Reading a minibinder interface on a Rhabditidae protein-tyrosine-phosphatase

The starting design is a 64-residue minibinder that lays its strands and a helix against a protein-tyrosine-phosphatase from Rhabditidae. None of the binders here has been made or assayed, so every structure and every effect on binding is a prediction.

The target sequence is: MASLQEKLLAMKNKLKPTETIVMSESGKEIVEKRNSDGTFEKVEDKPEEDGQDVSNRRRKKVERLQRMGFVVDLKPDMQLAQLYPGVFLGSQDVAAELNLLKANKITHIVNCATGIQDHFPTHFQYLHIDMLDLPTTSMDEHLDTVHAFIDNCLGNNGKVLVHCNAGVSRAATFVLSYIMKKTKSGFNAALQNARTIRPAIRPNDGFIKQLKEYEERIGIEKSQ

The starting design is: EESATVHVNKLSKNLVEVNVFFDGEDVSLLIPRDNLLDFLFGIEDVLEGVSKIYIKFLYEDEDQ

Backbone model:
Amino acid sequence: MASLQEKLLAMKNKLKPTETIVMSESGKEIVEKRNSDGTFEKVEDKPEEDGQDVSNRRRKKVERLQRMGFVVDLKPDMQLAQLYPGVFLGSQDVAAELNLLKANKITHIVNCATGIQDHFPTHFQYLHIDMLDLPTTSMDEHLDTVHAFIDNCLGNNGKVLVHCNAGVSRAATFVLSYIMKKTKSGFNAALQNARTIRPAIRPNDGFIKQLKEYEERIGIEKSQ
Amino acid sequence: EESATVHVNKLSKNLVEVNVFFDGEDVSLLIPRDNLLDFLFGIEDVLEGVSKIYIKFLYEDEDQ
Repeated sequence: MASLQEKLLAMKNKLKPTETIVMSESGKEIVEKRNSDGTFEKVEDKPEEDGQDVSNRRRKKVERLQRMGFVVDLKPDMQLAQLYPGVFLGSQDVAAELNLLKANKITHIVNCATGIQDHFPTHFQYLHIDMLDLPTTSMDEHLDTVHAFIDNCLGNNGKVLVHCNAGVSRAATFVLSYIMKKTKSGFNAALQNARTIRPAIRPNDGFIKQLKEYEERIGIEKSQ
Repeated sequence: EESATVHVNKLSKNLVEVNVFFDGEDVSLLIPRDNLLDFLFGIEDVLEGVSKIYIKFLYEDEDQ
């Protein structure tokens, strides 16, 4: 009866209220908490751990997850997948590997990742798109800009990497839309063909809906 | 036998995106940074029948 989404949302709603970080008079970060109902609480407290370095904190987090039975995947995703002549899809891991990008003659990069810098601005021409991987995120807002950037790249005999964080949803959505435009293929065919090369491609449900709407538009909008 | 994949992406200092892939379903949620571990530790109870949960953090390269 309850879907996975309903179950996960119910679990999220049982979590403690969101904490707010504010700055104290001494310049130290302070956490405030708000209780939902019934009771109430103001927290004005010091962090428990001060002086611990960041790498030690990260190691302990991974160890806790492993003790709780999680398999923590620390392996990078190094696939640089060519989905259309001169157009590549990959994760943030590929985007951070200068030698790999140069070996594949990448000249342009579309960075759709949130929180990931443009690593090599002196080596590649970047287009940075700040977008979230959420069903409510609009691809149409950026569509023409991304397509024009890819067209310019290919028109100058360049090669473009389109990446986001995982290389499966945001970036894949733009590459699929470009393939559909350039080859006049439908969404299902474009997705199926792309998955033969990179099986991990899985745009979120909102992007799938938007790509199907785009499919209808390019049949109408087309002049050449 | 039945496994789940969880991707965690940092959207800001205080907010993470969690994508849960299980049993053919793909669910994305925004989780406050401070709630992430509590959310992850409770997830097994929601993923009925799961035997393994794989977690990948997608923001680790900011330290390079």

The binder's third strand and helix gather around a target helix bearing L4, L8, M11 and K12. Its fourth strand pairs, backbone to backbone, with target V71 and D73, while its first two strands reach target L132, D133 and N165. Each mutant is compared with the parent sequence, meaning the highest-ranked design up to that point.

What happens when the starting design receives E25L and I53W? The pair is predicted to be harmful. Binder E25 hydrogen-bonds to the backbone of target L4, which a leucine side chain cannot do, and binder I53 rests against target F70, where tryptophan may be too bulky. The mutant cannot be placed reliably, so both explanations are inferences.

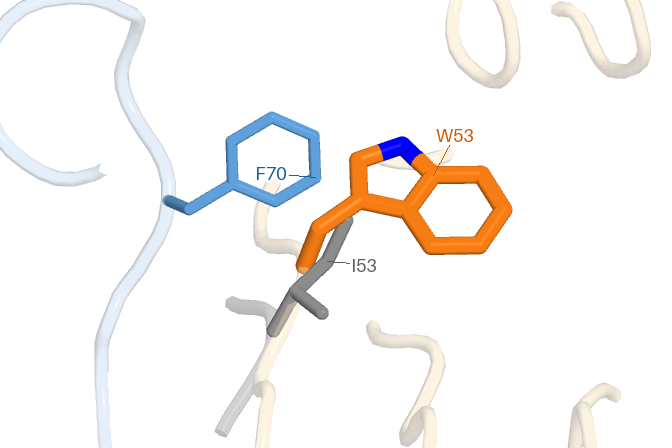
I53W beside target F70, with the old side chain gray, the new one orange and the target residue blue. Each close-up shows one of several predicted models, with close polar atoms joined by dashes; the text follows the consensus of the predictions, so the two can differ.

How does the third strand take L30S and P32S? These edits are predicted to be harmful, and they leave the binding mode uncertain. In the parent sequence, L30 touches target L134 and bonds through its backbone to target K12, while binder P32 has no consistent partner. Serine may give up hydrophobic contact at one position and rigidity at the other.

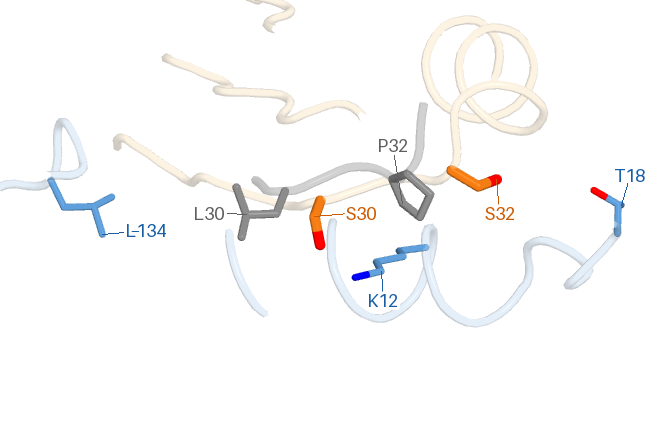
L30S and P32S with target K12, T18 and L134.

What about I55E with Q64R? The prediction is that they are harmful. Binder I55 lies against target F70 in the paired strand, whereas binder Q64 makes no lasting contact. No dependable complex emerges, but burying a charge beside a phenylalanine is a plausible cost.

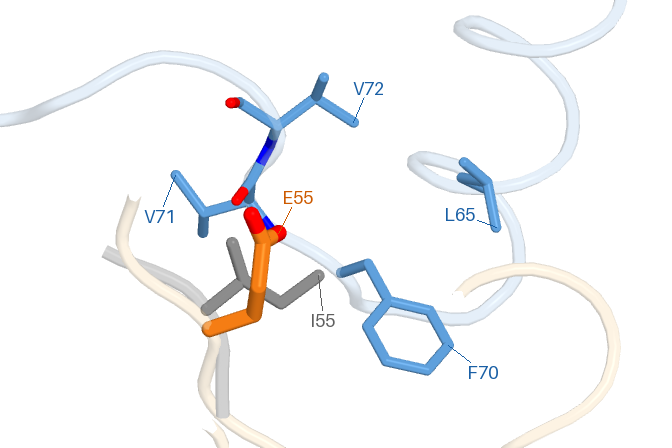
I55E among target L65, F70, V71 and V72.

Where do E25F and E62H leave the design? They too are predicted to be harmful, with no clear placement on the target. Phenylalanine, like leucine, cannot supply the side-chain hydrogen bond to target L4. Binder E62 only grazes target G115, though its share of the effect cannot be separated.

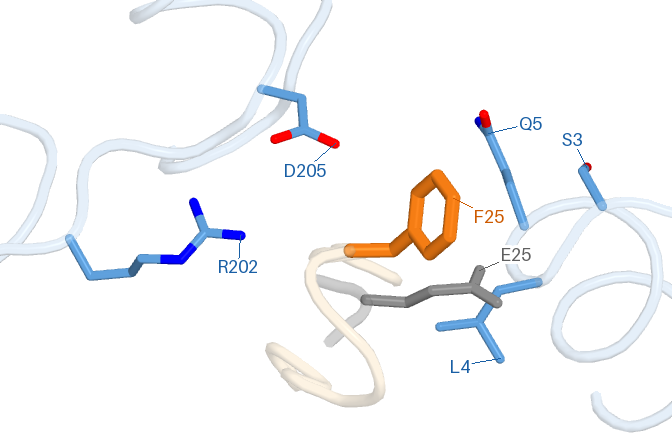
E25F near target L4, Q5, R202 and D205.

What follows from N9D and I43H? This combination is predicted to be very harmful. Binder N9 hydrogen-bonds to target N165, and binder I43 nestles among target L8, M11 and F70. The mutant's position is unresolved, but a polar histidine probably suits that oily patch poorly, and aspartate loses asparagine's hydrogen-bond donor.

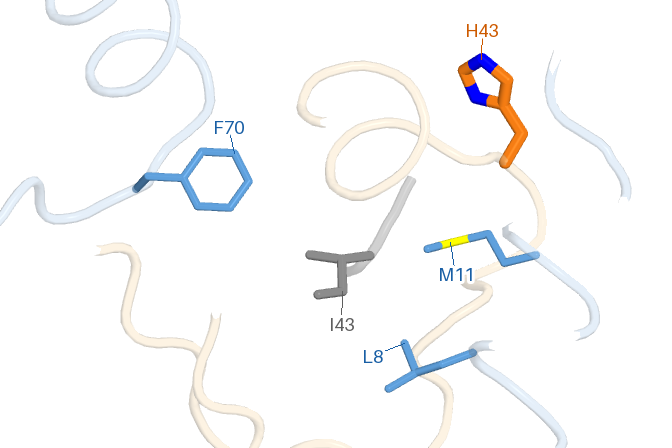
I43H with target L8, M11 and F70, the two designs superimposed.

How do N19E and I55V fare? Together they are predicted to be harmful, and no trustworthy arrangement results. Valine keeps binder position 55 hydrophobic but offers target F70 one carbon less. Binder N19 just brushes target D133, so a glutamate there may be repelled.

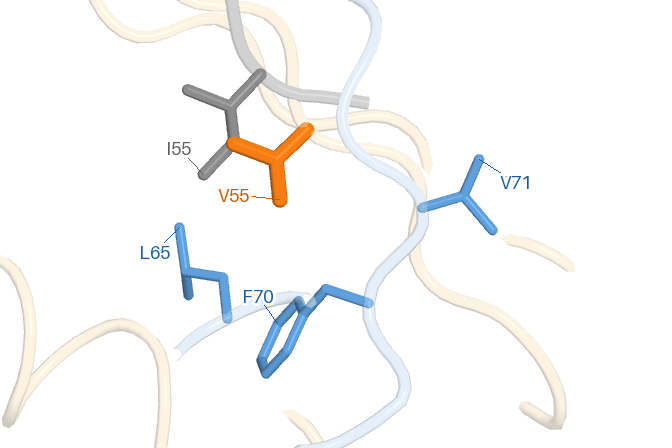
I55V beside target L65, F70 and V71.

What do V46F and D61S do? Their predicted effect is harmful. Binder V46 fits against target K7, L8 and M11, and binder D61 has no regular partner in this parent sequence. A phenyl ring may crowd the meeting of the two helices, although the mutant complex is too uncertain to show it.

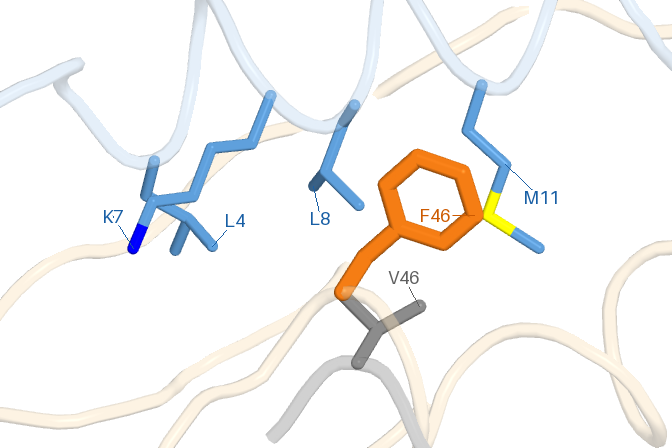
V46F against target L4, K7, L8 and M11.

And if the edits are N19Y and L29W? The mutant's two aromatics are predicted to be harmful. Binder L29 meets target L8 and L9, leucine against leucine, while binder N19 sits at the fringe of target D133. Either ring could be too large, but without a reliable structure the cause stays open.

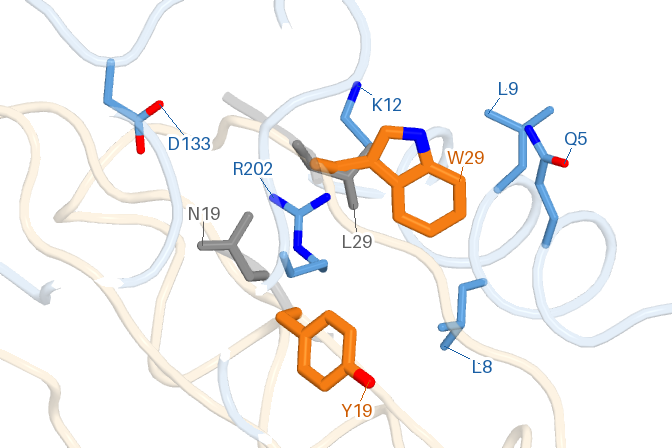
L29W and N19Y with target L8, L9, K12, D133 and R202.

What comes of E25R and V27A? They are predicted to be very helpful, and this mutant becomes the parent sequence. Binder R25 still touches target L4 but loses the hydrogen bond. Binder A27 keeps target L4 and Q5 and lets go of L8. Next door, the backbone of binder S28 gains a hydrogen bond to target Q5, which suggests that a smaller side chain lets the strand settle closer, though neither edit is tried alone.

Farther away, binder F57 reaches target V72 and binder D61 forms a salt bridge with target R58. Binder N9 loses its packing against target N165, and binder L58 its backbone bond to target Q92.

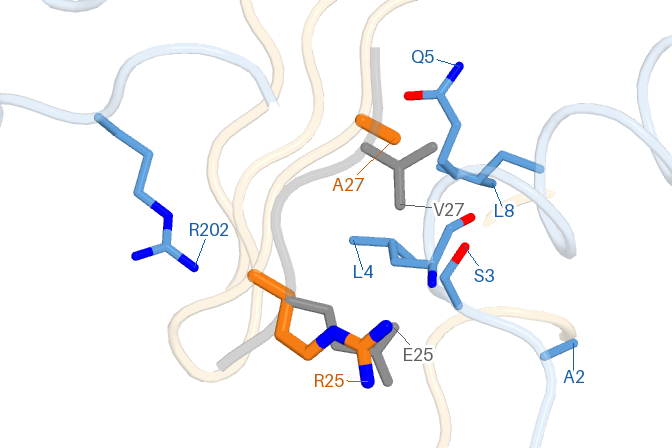
V27A and E25R with target L4, Q5, L8 and R202.

How does this parent sequence respond to D26A and N35Y? The edits are predicted to be helpful, and both carry forward. Binder D26 sits near another acid, target D205, and alanine removes that likely repulsion while touching the target only lightly. Binder N35 contacts target L15, whereas the broader tyrosine also covers target K16, P17 and R34. New hydrogen bonds join binder D34 to target T18 and binder D38 to target K16, although binder D61 loses its salt bridge. Charge relief, wider contact or both could account for the gain.

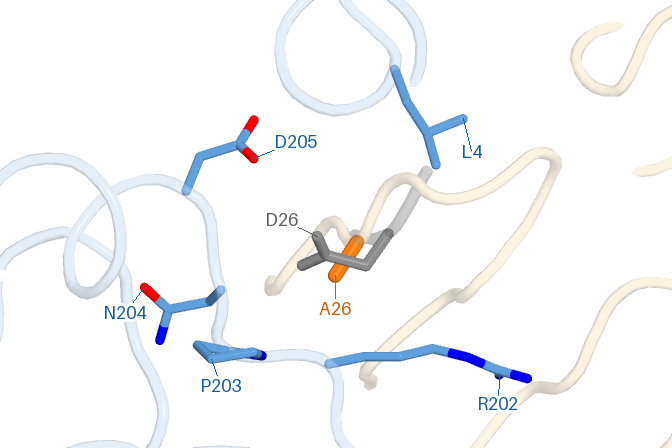
D26A near target L4, R202, P203, N204 and D205.

What is the effect of R25E with Y35W? It is predicted to be helpful, so the parent sequence takes on both. Binder E25 recovers its hydrogen bond to the backbone of target L4. Binder W35 lies on target L15 and K16 without the tyrosine's contacts to P17 and R34, and binder N19 loses a hydrogen bond to target D133. These mixed changes do not clearly explain the result, but arginine at position 25 appears dispensable.

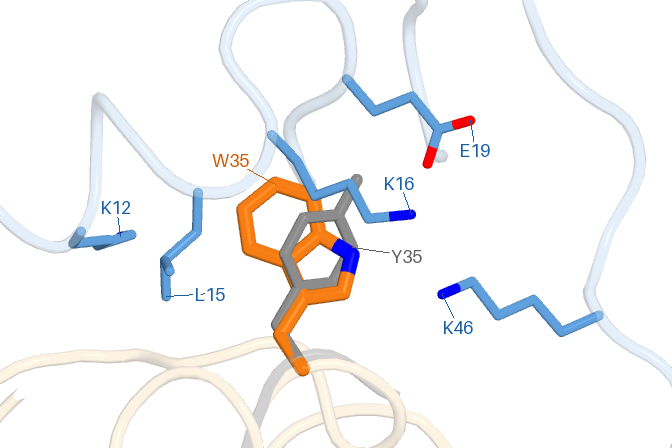
Y35W with target K12, L15, K16 and E19, the two designs superimposed.

Which way do S28V and D61S move the design? They are predicted to be harmful. Binder V28 keeps the backbone bond to target Q5 and touches target L134 and P135, but it lacks the hydroxyl that bonds to the backbone of target D133. Binder D61, which again pairs with target R58 in this parent sequence, loses that salt bridge as serine. Binder F39 also leaves target L8. These losses seem to outweigh the new contacts of binder Y59 with target G115 and I116.

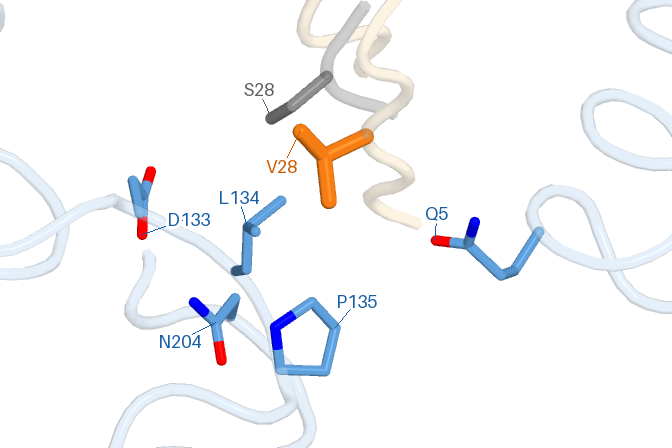
S28V beside target Q5, D133, L134 and P135.

What if the neighbouring alanines change, as A26E and A27V? The result is predicted to be very harmful. Binder E26 still touches target R202 but brings its charge close to target D133. Binder V27 regains target L8, yet the backbone bond from binder S28 to target Q5 disappears, as do the contacts of binder L11 with target T114 and binder K52 with target V71. The S28 bond arrives with alanine at 27 and leaves with valine, which hints at tight space, though repulsion at 26 may matter as much.

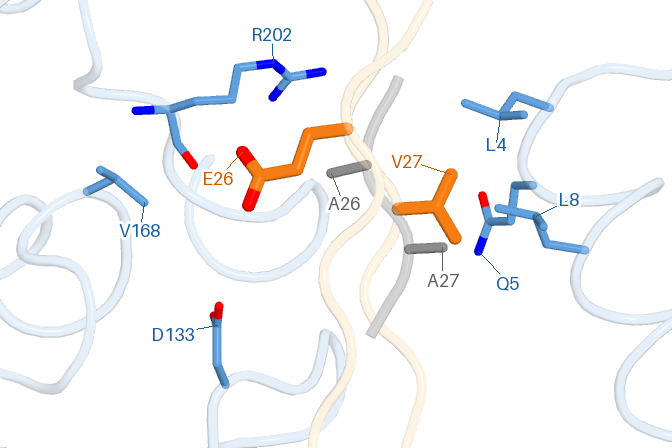
A27V and A26E with target L4, Q5, L8, D133 and R202.

How do K56N and D63R compare with the parent sequence? They are predicted to be very harmful, leaving no well-defined complex. Binder K56 runs along target D73 and hydrogen-bonds to the backbone of target K75, while binder D63 has no stable contact. Asparagine may be too short for that role, and it carries no positive charge.

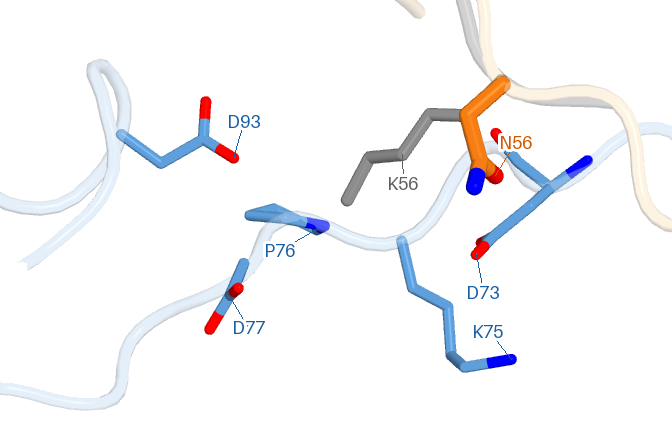
K56N with target D73, K75, D77 and D93, the two designs superimposed.

What about K56F paired with Q64T? Again the edits are predicted to be very harmful, and the placement is doubtful. Phenylalanine offers neither lysine's charge beside target D73 nor its hydrogen bond to target K75. Since binder Q64 has no steady partner, the lysine is the likelier loss.

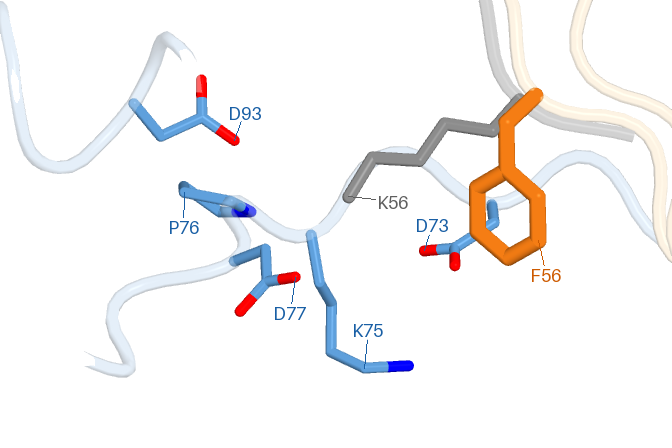
K56F with target D73, K75, D77 and D93, the two designs superimposed.

What do L11I and L37E bring? The pair is predicted to be helpful and joins the parent sequence. Binder I11 keeps the same partners, target T114 and L132. Binder L37 only skims target R64 and M68, whereas glutamate forms a salt bridge with that arginine and touches target T18. Binder D61 also gains a salt bridge to target K61. Charge pairing is the visible explanation, though isoleucine may contribute.

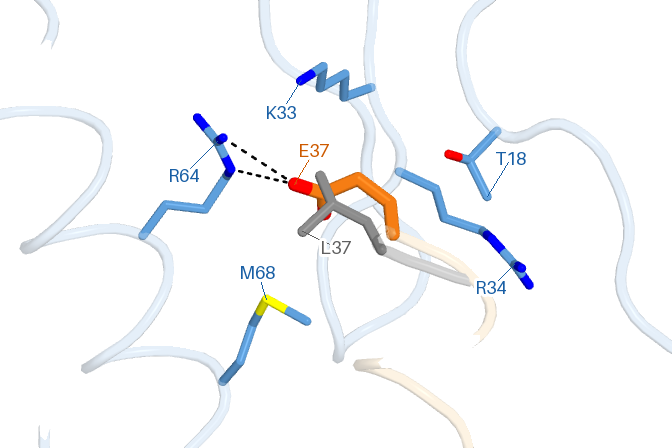
L37E with target T18, R34, R64 and M68, the two designs superimposed.

How do S28T and K56E turn out? Their effect is predicted to be very harmful, and the mutant has no convincing position on the target. Threonine retains a hydroxyl but adds a methyl where binder S28 fits by target Q5, D133 and L134. Glutamate reverses the charge beside target D73. Every mutant that replaces binder K56 ranks far lower, which points to the lysine, although each carries a second edit.

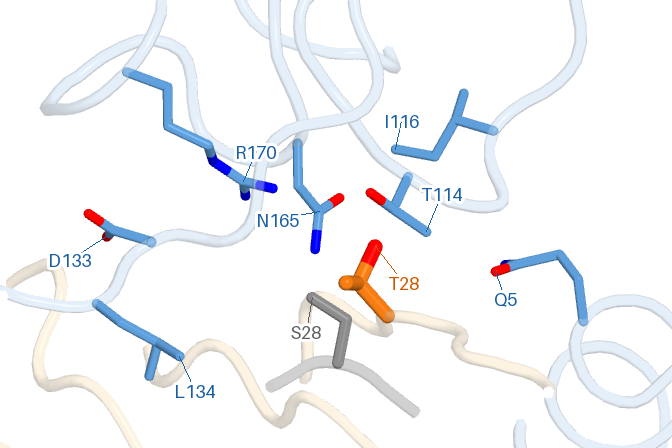
S28T near target Q5, D133, L134 and N165.

What happens with L29Y and D38Y? These tyrosines are predicted to be very harmful. Binder Y29 keeps target L8, L9 and K12 and adds hydrogen bonds to the backbone of target Q5 and L9. Binder Y38 touches only target P17, giving up aspartate's contacts with target L15 and T18 and its bond to K16. Binder N19, F22 and E37 gain contacts, but binder L30 loses its backbone bond to target K12, and binder I43 and I55 lose target F70 and V72 respectively. The rings may shift the binder off its established contacts.

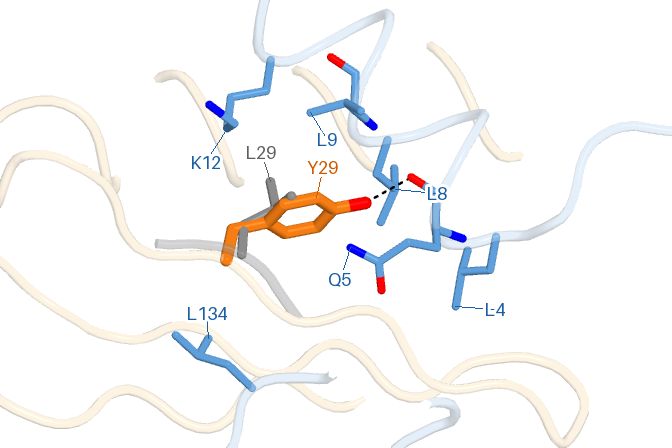
L29Y among target Q5, L8, L9, K12 and L134.

The best design overall carries L11I, D26A, V27A, N35W and L37E, with position 25 back at glutamate. It is predicted to be far better than the start, and its interface is modelled with confidence.

Its sequence is: EESATVHVNKISKNLVEVNVFFDGEAASLLIPRDWLEDFLFGIEDVLEGVSKIYIKFLYEDEDQ

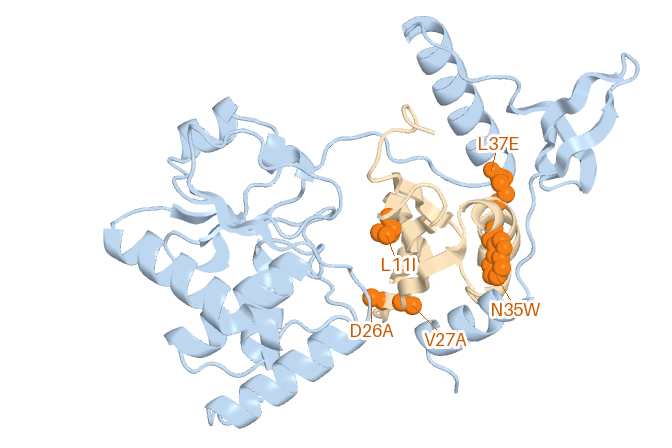
The final complex, with the target pale blue, the binder pale orange and the side chains that differ from the start as orange spheres.

Against this target, the predictions favor a hydrophobic centre of moderately sized side chains: binder L29, I43 and V46 against the target's first helix, binder L30 against target L134, and binder I53 and I55 against target F70, on a strand paired with target V71 and D73. They favor small residues at binder positions 26 to 28, namely two alanines and a serine that can bond to the target backbone. Around these, they favor an aromatic at binder position 35, hydrogen bonds from binder E25 and D38, a glutamate at 37 facing target R64, and a lysine at 56 beside target D73.

Because the edits come in pairs, each preference is an inference. With that caution, the predictions argue against putting large rings or polar groups in the hydrophobic centre, enlarging binder position 27, placing an acid at 26 near target D133 and D205, or replacing binder K56.